Nanobody design against protein adenylyltransferase

Target, protein adenylyltransferase (possibly a single domain): MITLEDARRVIREHFDELRKLYGVKDIEIFGSYARNEQRTDSDLDLLVEFEQPVGLLTISMLQVHLSELLGVEVDVVPKNSLRKELWDEVSREAVKV

Starting nanobody: QVQLVESGGGSVQAGGSLRLSCAASGSTSSIKAYGWFRQAPGKEREGVAALMPKYGLTYYANSVKGRFTVSLDNAKNTVYLQMNSLKPEDTALYYCAASTGKVRRALAPSQYAYWGQGTQVTVSA

Here is the predicted structure of the unmutated complex.
């Protein structure tokens, strides 16, 4: 696993590319990385807002791109797909990139 | 092709320090990640630390975080593992590895195509 700070830095450095290729408007980190509880096999959980609605292919391509950029497995959750039961937990822990 | 040669292993008492070195030769400009792995008897090989040079990313297993530091000397094509506060549980054969391909899990052995012969680290209670 990498540090939260390294993940934020690298994503920020490439944000213009992510916006151009995938329509990314905003990214937040949540889950074990946001809590500094990540293990060697933990995914990096990202909450992503898009400028326009995107399909599963775009989400999959973004996941692969970020995973290869960061050297960890990335799980992309579109912000509009977040289940209501998780809103309070995710909002409380999420860290803006 | 990439060749990797580890050195610096040995025996030390708990609480001590060792520094492992891994000299890389061949197509070293193609290397996208270096990794340190270890295998204790009866256990599977596990990732210990890794480094992706392009963006300065470092990776540590939870069991070694805060005690071990991975670093790279680009001029010498040599990656290091500084191991401090050693515990008997750190006893293992330590391997250096390199990848020239895509890396999606820097601490996973399956991501690495090139491996050294290994250097033994033994930590006595």
């Amino acid at each position: 696993m990498i540090t939260l700070e390294d993940a934020r830095r690298v994503i920020r450095e490439h944000f213009d590319e992510l916006r151009k290729l995938y329509g990314v408007k905003d990214i937040e980190i949540f889950g074990s990385y946001a809590r500094n509880e990540q293990r060697t096999d933990s995914d990096l959980d990202l909450l992503v807002e898009f400028e326009q609605p995107v399909g599963l292919l775009t989400i999959s391509m973004l996941q692969v791109h970020l995973s290869e950029l960061l050297g960890v497995e990335v799980d992309v959750v579109p912000k509009n797909s977040l289940r209501k039961e998780l809103w309070d937990e995710v909002s409380r822990e999420a860290v803006k990139v | 092709q990439v060749q990797l040669v580890e050195s610096g292993g040995g025996s030390v008492q708990a609480g001590g320090s060792l520094r492992l070195s891994c000299a890389a030769s061949g197509s070293t400009s193609s290397i996208k990640a270096y990794g340190w792995f270890r295998q204790a008897p009866g256990k599977e090989r596990e990732g210990v630390a890794a480094l992706m040079p392009k963006y300065g990313l470092t990776y540590y297993a939870n069991s070694v975080k805060g005690r071990f530091t991975v670093s790279l000397d680009n001029a010498k094509n040599t990656v290091y593992l500084q191991m401090n506060s050693l515990k008997p549980e750190d006893t293992a054969l330590y391997y250096c590895a390199a990848s020239t391909g895509k890396v999606r899990r820097a601490l996973a052995p399956s991501q690495y195509a090139y491996w050294g012969q290994g250097t033994q680290v033994t930590v006595s209670a």

The site combines the target's N-terminus (M1, I2), helical surfaces spanning D6 to H14 and V64 to L70, and loops around Q38 and G71 to E73. The binder meets it with CDR2, CDR3 and nearby framework residues. Numbering is sequential along each chain. All structures here are predictions, and every verdict on binding comes from scoring their interfaces, not from measurement.

1. What does the swap Y55->N in the binder's CDR2 do? The candidate is superior by the score and becomes the best design so far. Tyrosine rests against target H14 and L69, with hydrogen bonds to H14 and, through its backbone, R9. Asparagine instead hydrogen-bonds to the backbone of target L69, while binder Y59 gains packing against target L70. A compact polar group appears to suit this spot better than a ring.

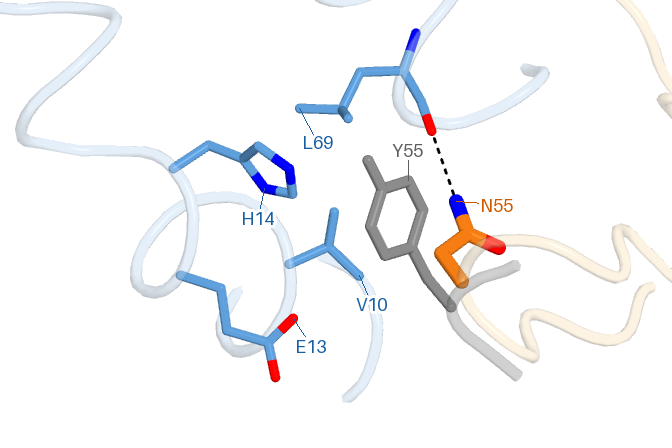
Y55->N near target V10, E13, H14 and L69, with the old side chain gray, the new one orange and target residues blue. Each close-up shows one of several predicted models, with close polar atoms joined by dashes; a bond that most other predictions lack is treated as absent in the text.

2. How does Y59->W, also in CDR2, fare? By the score it is far inferior. Tyrosine lies against target I2, L70, G71 and V72 and hydrogen-bonds to the L70 backbone. With tryptophan, the prediction cannot place the binder reliably. The larger ring, which lacks the hydroxyl, may not fit.

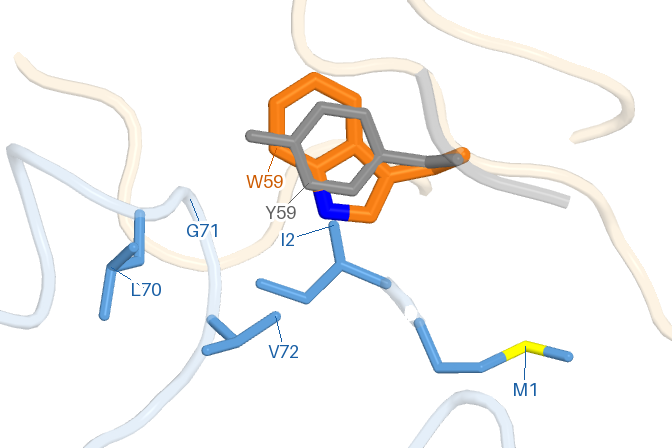
Y59->W beside target M1, I2 and L70 to V72.

3. What about S99->A in CDR3? It scores about level, so serine stays. Neither residue makes a lasting contact with the target, which may be why losing the hydroxyl matters little.

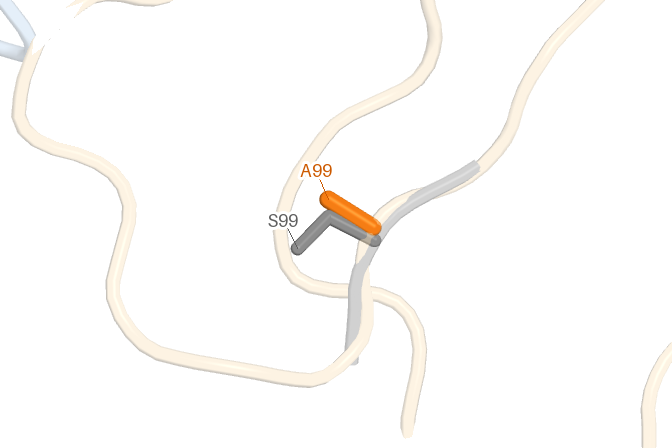
S99->A, with no target residue near enough to draw.

4. What follows from R104->L in CDR3? This candidate is far inferior by the score. Arginine leans on target S67 and E68 and pairs its backbone with those of V72 and E73. Leucine yields no dependable binding mode. It could form the same backbone bonds, so the long, charged side chain probably matters at this acidic patch.

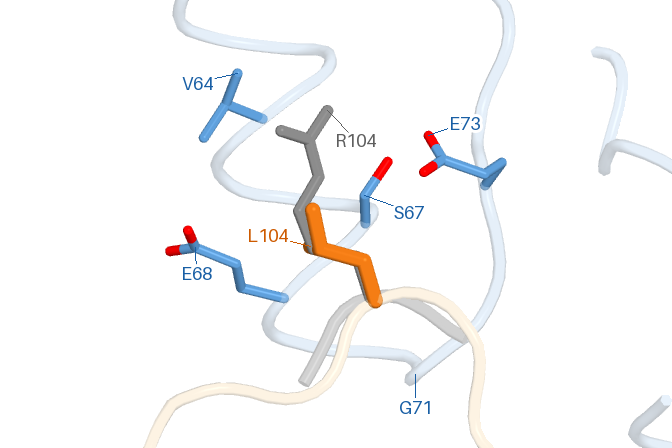
R104->L, overlaid on the earlier pose, near target S67, E68 and E73.

5. Where does Y59->N leave the design? It is far superior by the score, and the swap is kept. Tyrosine's contacts with target L70 to V72 give way to a hydrogen bond with the M1 backbone and packing against M1 as well as I2. Binder L57 trades target V10 for I2, and binder A106 settles against target G71. The short amide seems to favor a closer fit at the target's N-terminus.

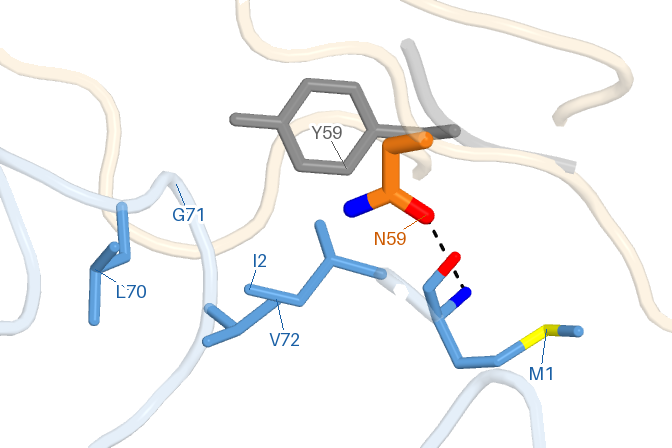
Y59->N among target M1, I2 and L70 to V72.

6. And N59->S at the same position? The score marks it far inferior. Asparagine holds target M1 and I2, whereas serine only grazes them, and binder framework residue N62 loses contacts with target Q38, R39 and T40. Serine is plausibly too short to anchor this region.

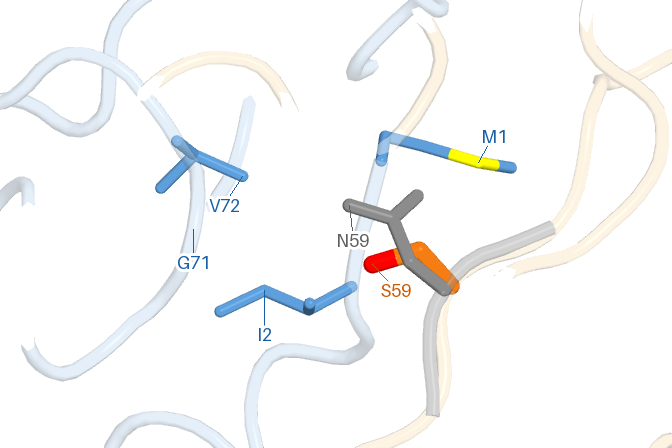
N59->S near target M1, I2, G71 and V72.

7. What happens with R105->Y in CDR3? The result is far inferior by the score. Arginine lies against target E73 and forms a salt bridge with it, while the tyrosine variant has no trustworthy placement. A neutral ring cannot supply that charge pairing, a likely cause.

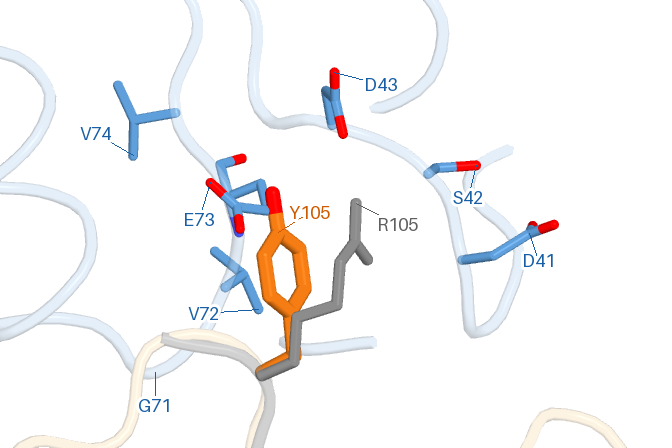
R105->Y, overlaid on the earlier pose, near target D41 to D43 and G71 to V74.

8. How does the CDR2 swap L57->F compare? It scores as far inferior. Leucine nestles among target I2, D6 and L70, but with phenylalanine the modelled complex becomes uncertain. Both are hydrophobic, which points to the ring's size or shape as the problem.

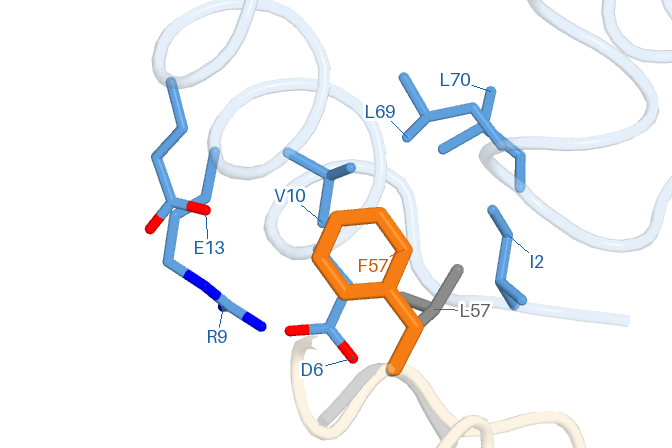
L57->F, overlaid on the earlier pose, near target I2, D6, V10 and L70.

9. What comes of K102->L in CDR3? By the score, a far inferior candidate. Leucine touches target E68 as lysine does, yet binder N62 loses contacts with target Q38, R39 and T40. Removing a positive charge beside a glutamate may be costly, though the local contacts do not explain the distant loss.

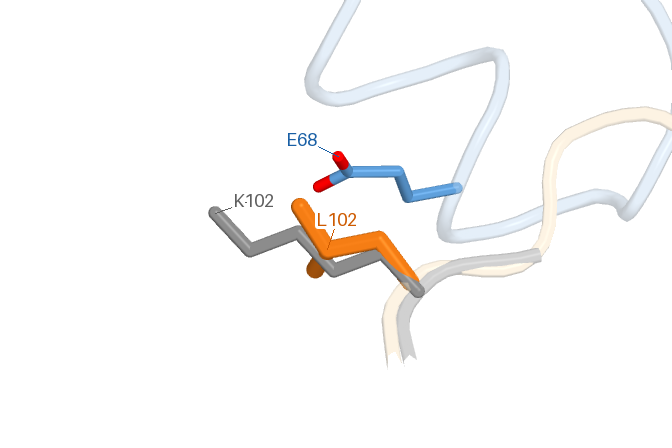
K102->L beside target E68.

10. What is the effect of G56->D in CDR2? Far superior by the score, this becomes the best design so far. Glycine has no stable contact, but now the backbones of binder D56 and N55 both hydrogen-bond to target R9, and binder M52 meets target G71. Binder N55 gives up its bond to target L69, and binder R104 its backbone bond to target E73. Aspartate may restrain the loop and complement the arginine's charge on the target helix, although no salt bridge to R9 appears.

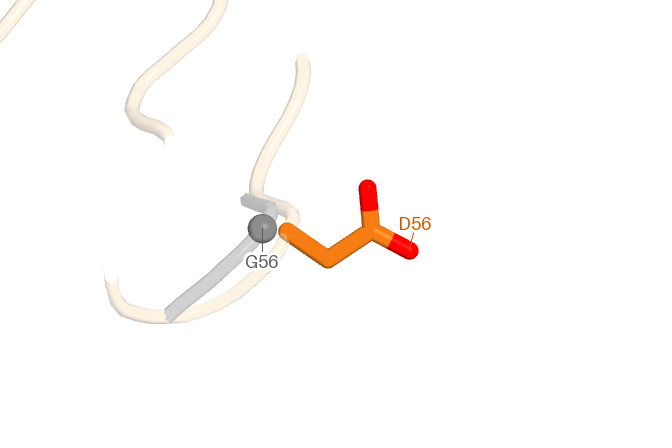
G56->D, with no target residue within drawing range.

11. How does L57->I turn out? The score is essentially unchanged, and leucine stays. Isoleucine keeps target D6 and L70 and exchanges I2 for V10, while binder N55 regains its bond to the target L69 backbone. The position appears to tolerate a similarly sized aliphatic side chain.

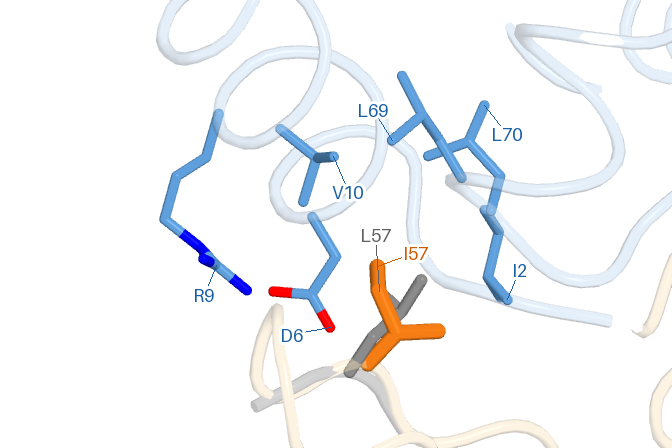
L57->I among target I2, D6, V10 and L70.

12. What does G101->P do in CDR3? It proves far inferior by the score. Neither residue steadily touches the target, but binder N55 and D56 lose their bonds to target R9, and N55 leaves target V10. Binder N55, N59 and R104 gain bonds to the backbones of target L69, I2 and E73, evidently without compensating. Proline's rigidity may shift how the whole binder sits.

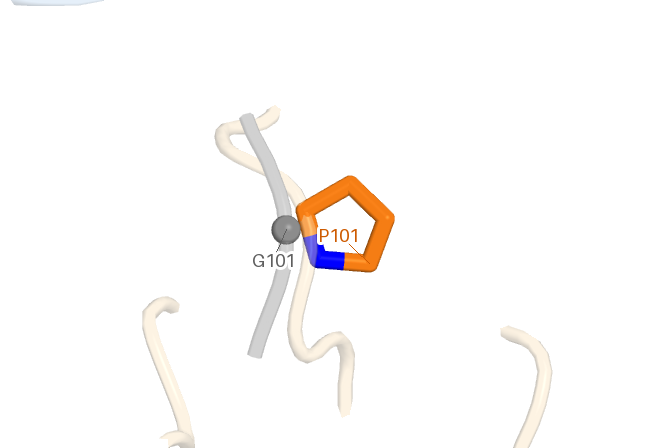
G101->P, with no target residue close enough to show.

13. What about T58->K in CDR2? It roughly ties with the best design so far and is not adopted. Threonine and lysine both merely skim target M1, I2 and D6, suggesting that this side chain contributes little.

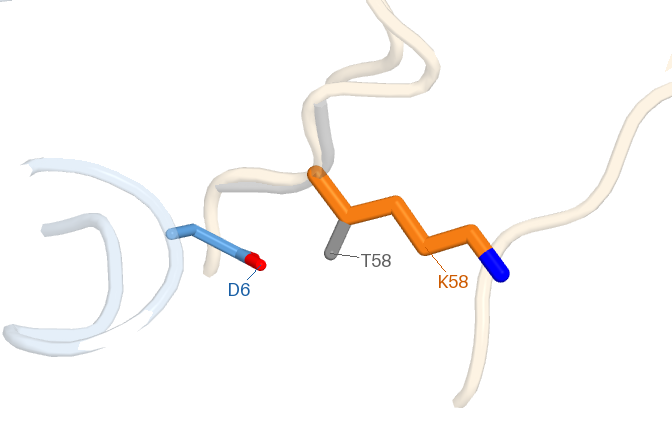
T58->K near target D6.

14. How does R104->P fare? The score rates it far inferior. Arginine here lies along target V64, S67 and E68, bonds backbone to backbone with V72 and forms a salt bridge with E73. With proline, no convincing complex emerges. It lacks both the charge and a backbone NH, and either loss could contribute.

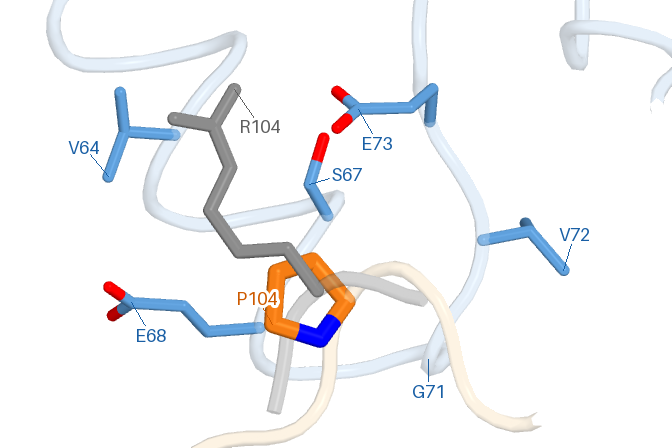
R104->P, overlaid on the earlier pose, near target V64, S67, E68, V72 and E73.

15. What results from V103->A in CDR3? This swap is far inferior by the score. Both residues only brush target S67, E68 and G71, and binder N62 loses its bond to the target Q38 backbone. These contacts hardly explain so large a drop, but valine may help shape the loop.

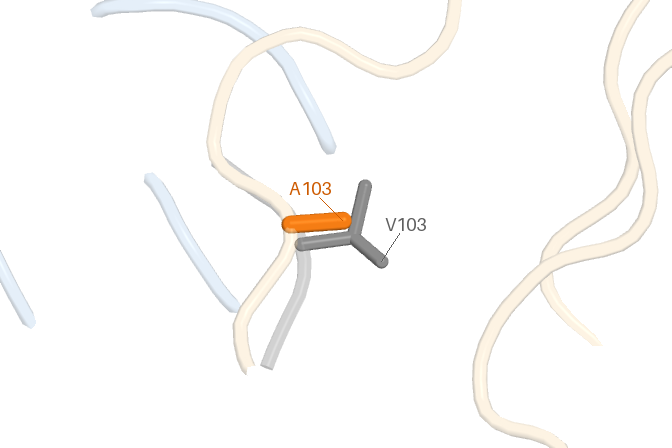
V103->A, with no target residue near enough to include.

16. Where does N55->K land? It is far inferior by the score. Asparagine sits against target V10 and bonds through its backbone to R9, whereas lysine leaves the binder's position unresolved. A long, positive side chain may be unwelcome so near the target's arginine.

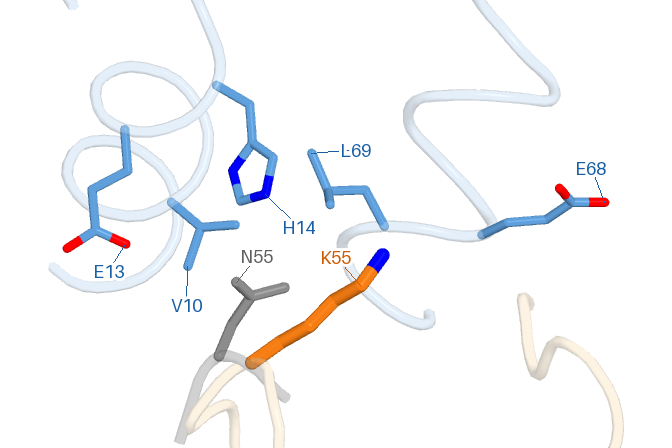
N55->K, overlaid on the earlier pose, near target V10, E13, H14, E68 and L69.

17. And what of N59->D? The candidate comes out far inferior by the score. Asparagine contacts target M1 and I2 and hydrogen-bonds to the M1 backbone, but aspartate gives no reliable arrangement. The two are similar in size, so the added charge or the missing hydrogen-bond donor is the likely cause.

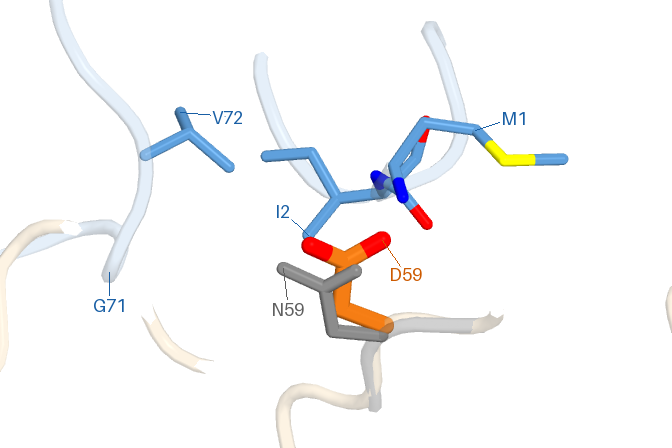
N59->D, overlaid on the earlier pose, near target M1, I2, G71 and V72.

The best design overall carries Y55->N, G56->D and Y59->N. It is far superior to the start by the score, and its interface is predicted with confidence.

Final nanobody: QVQLVESGGGSVQAGGSLRLSCAASGSTSSIKAYGWFRQAPGKEREGVAALMPKNDLTNYANSVKGRFTVSLDNAKNTVYLQMNSLKPEDTALYYCAASTGKVRRALAPSQYAYWGQGTQVTVSA

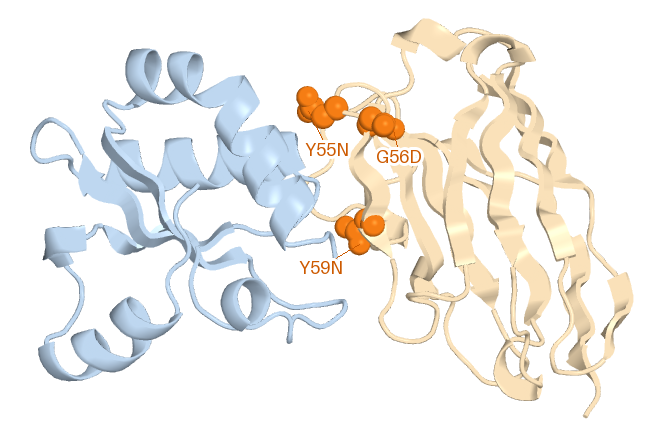
The final complex, with the target pale blue, the binder pale orange and side chains that differ from the start as orange spheres.

What does this target want from a binder? In CDR2, the predictions favor a compact, neutral amide at 55 and aspartate at 56, both presenting their backbones to target R9. They favor leucine or isoleucine at 57, against target D6 and L70, and asparagine at 59, against target M1 and I2. Binder framework residues Y60, N62 and K65, none of them varied, also meet target M1, and N62 reaches the target's Q38 to T40 loop.

In CDR3, the predictions favor long, positive side chains at binder K102, R104 and R105, facing target E68 and E73, with backbone pairing from binder R104 and A106 to target V72 and G71. Binder positions 58 and 99 tolerate the swaps tried. The predictions argue against aromatic bulk at 57 or 59, serine or aspartate at 59, lysine at 55, and neutral replacements for the CDR3 charges. They also disfavor proline at 101 and alanine at 103, even though those positions have little direct contact with the target.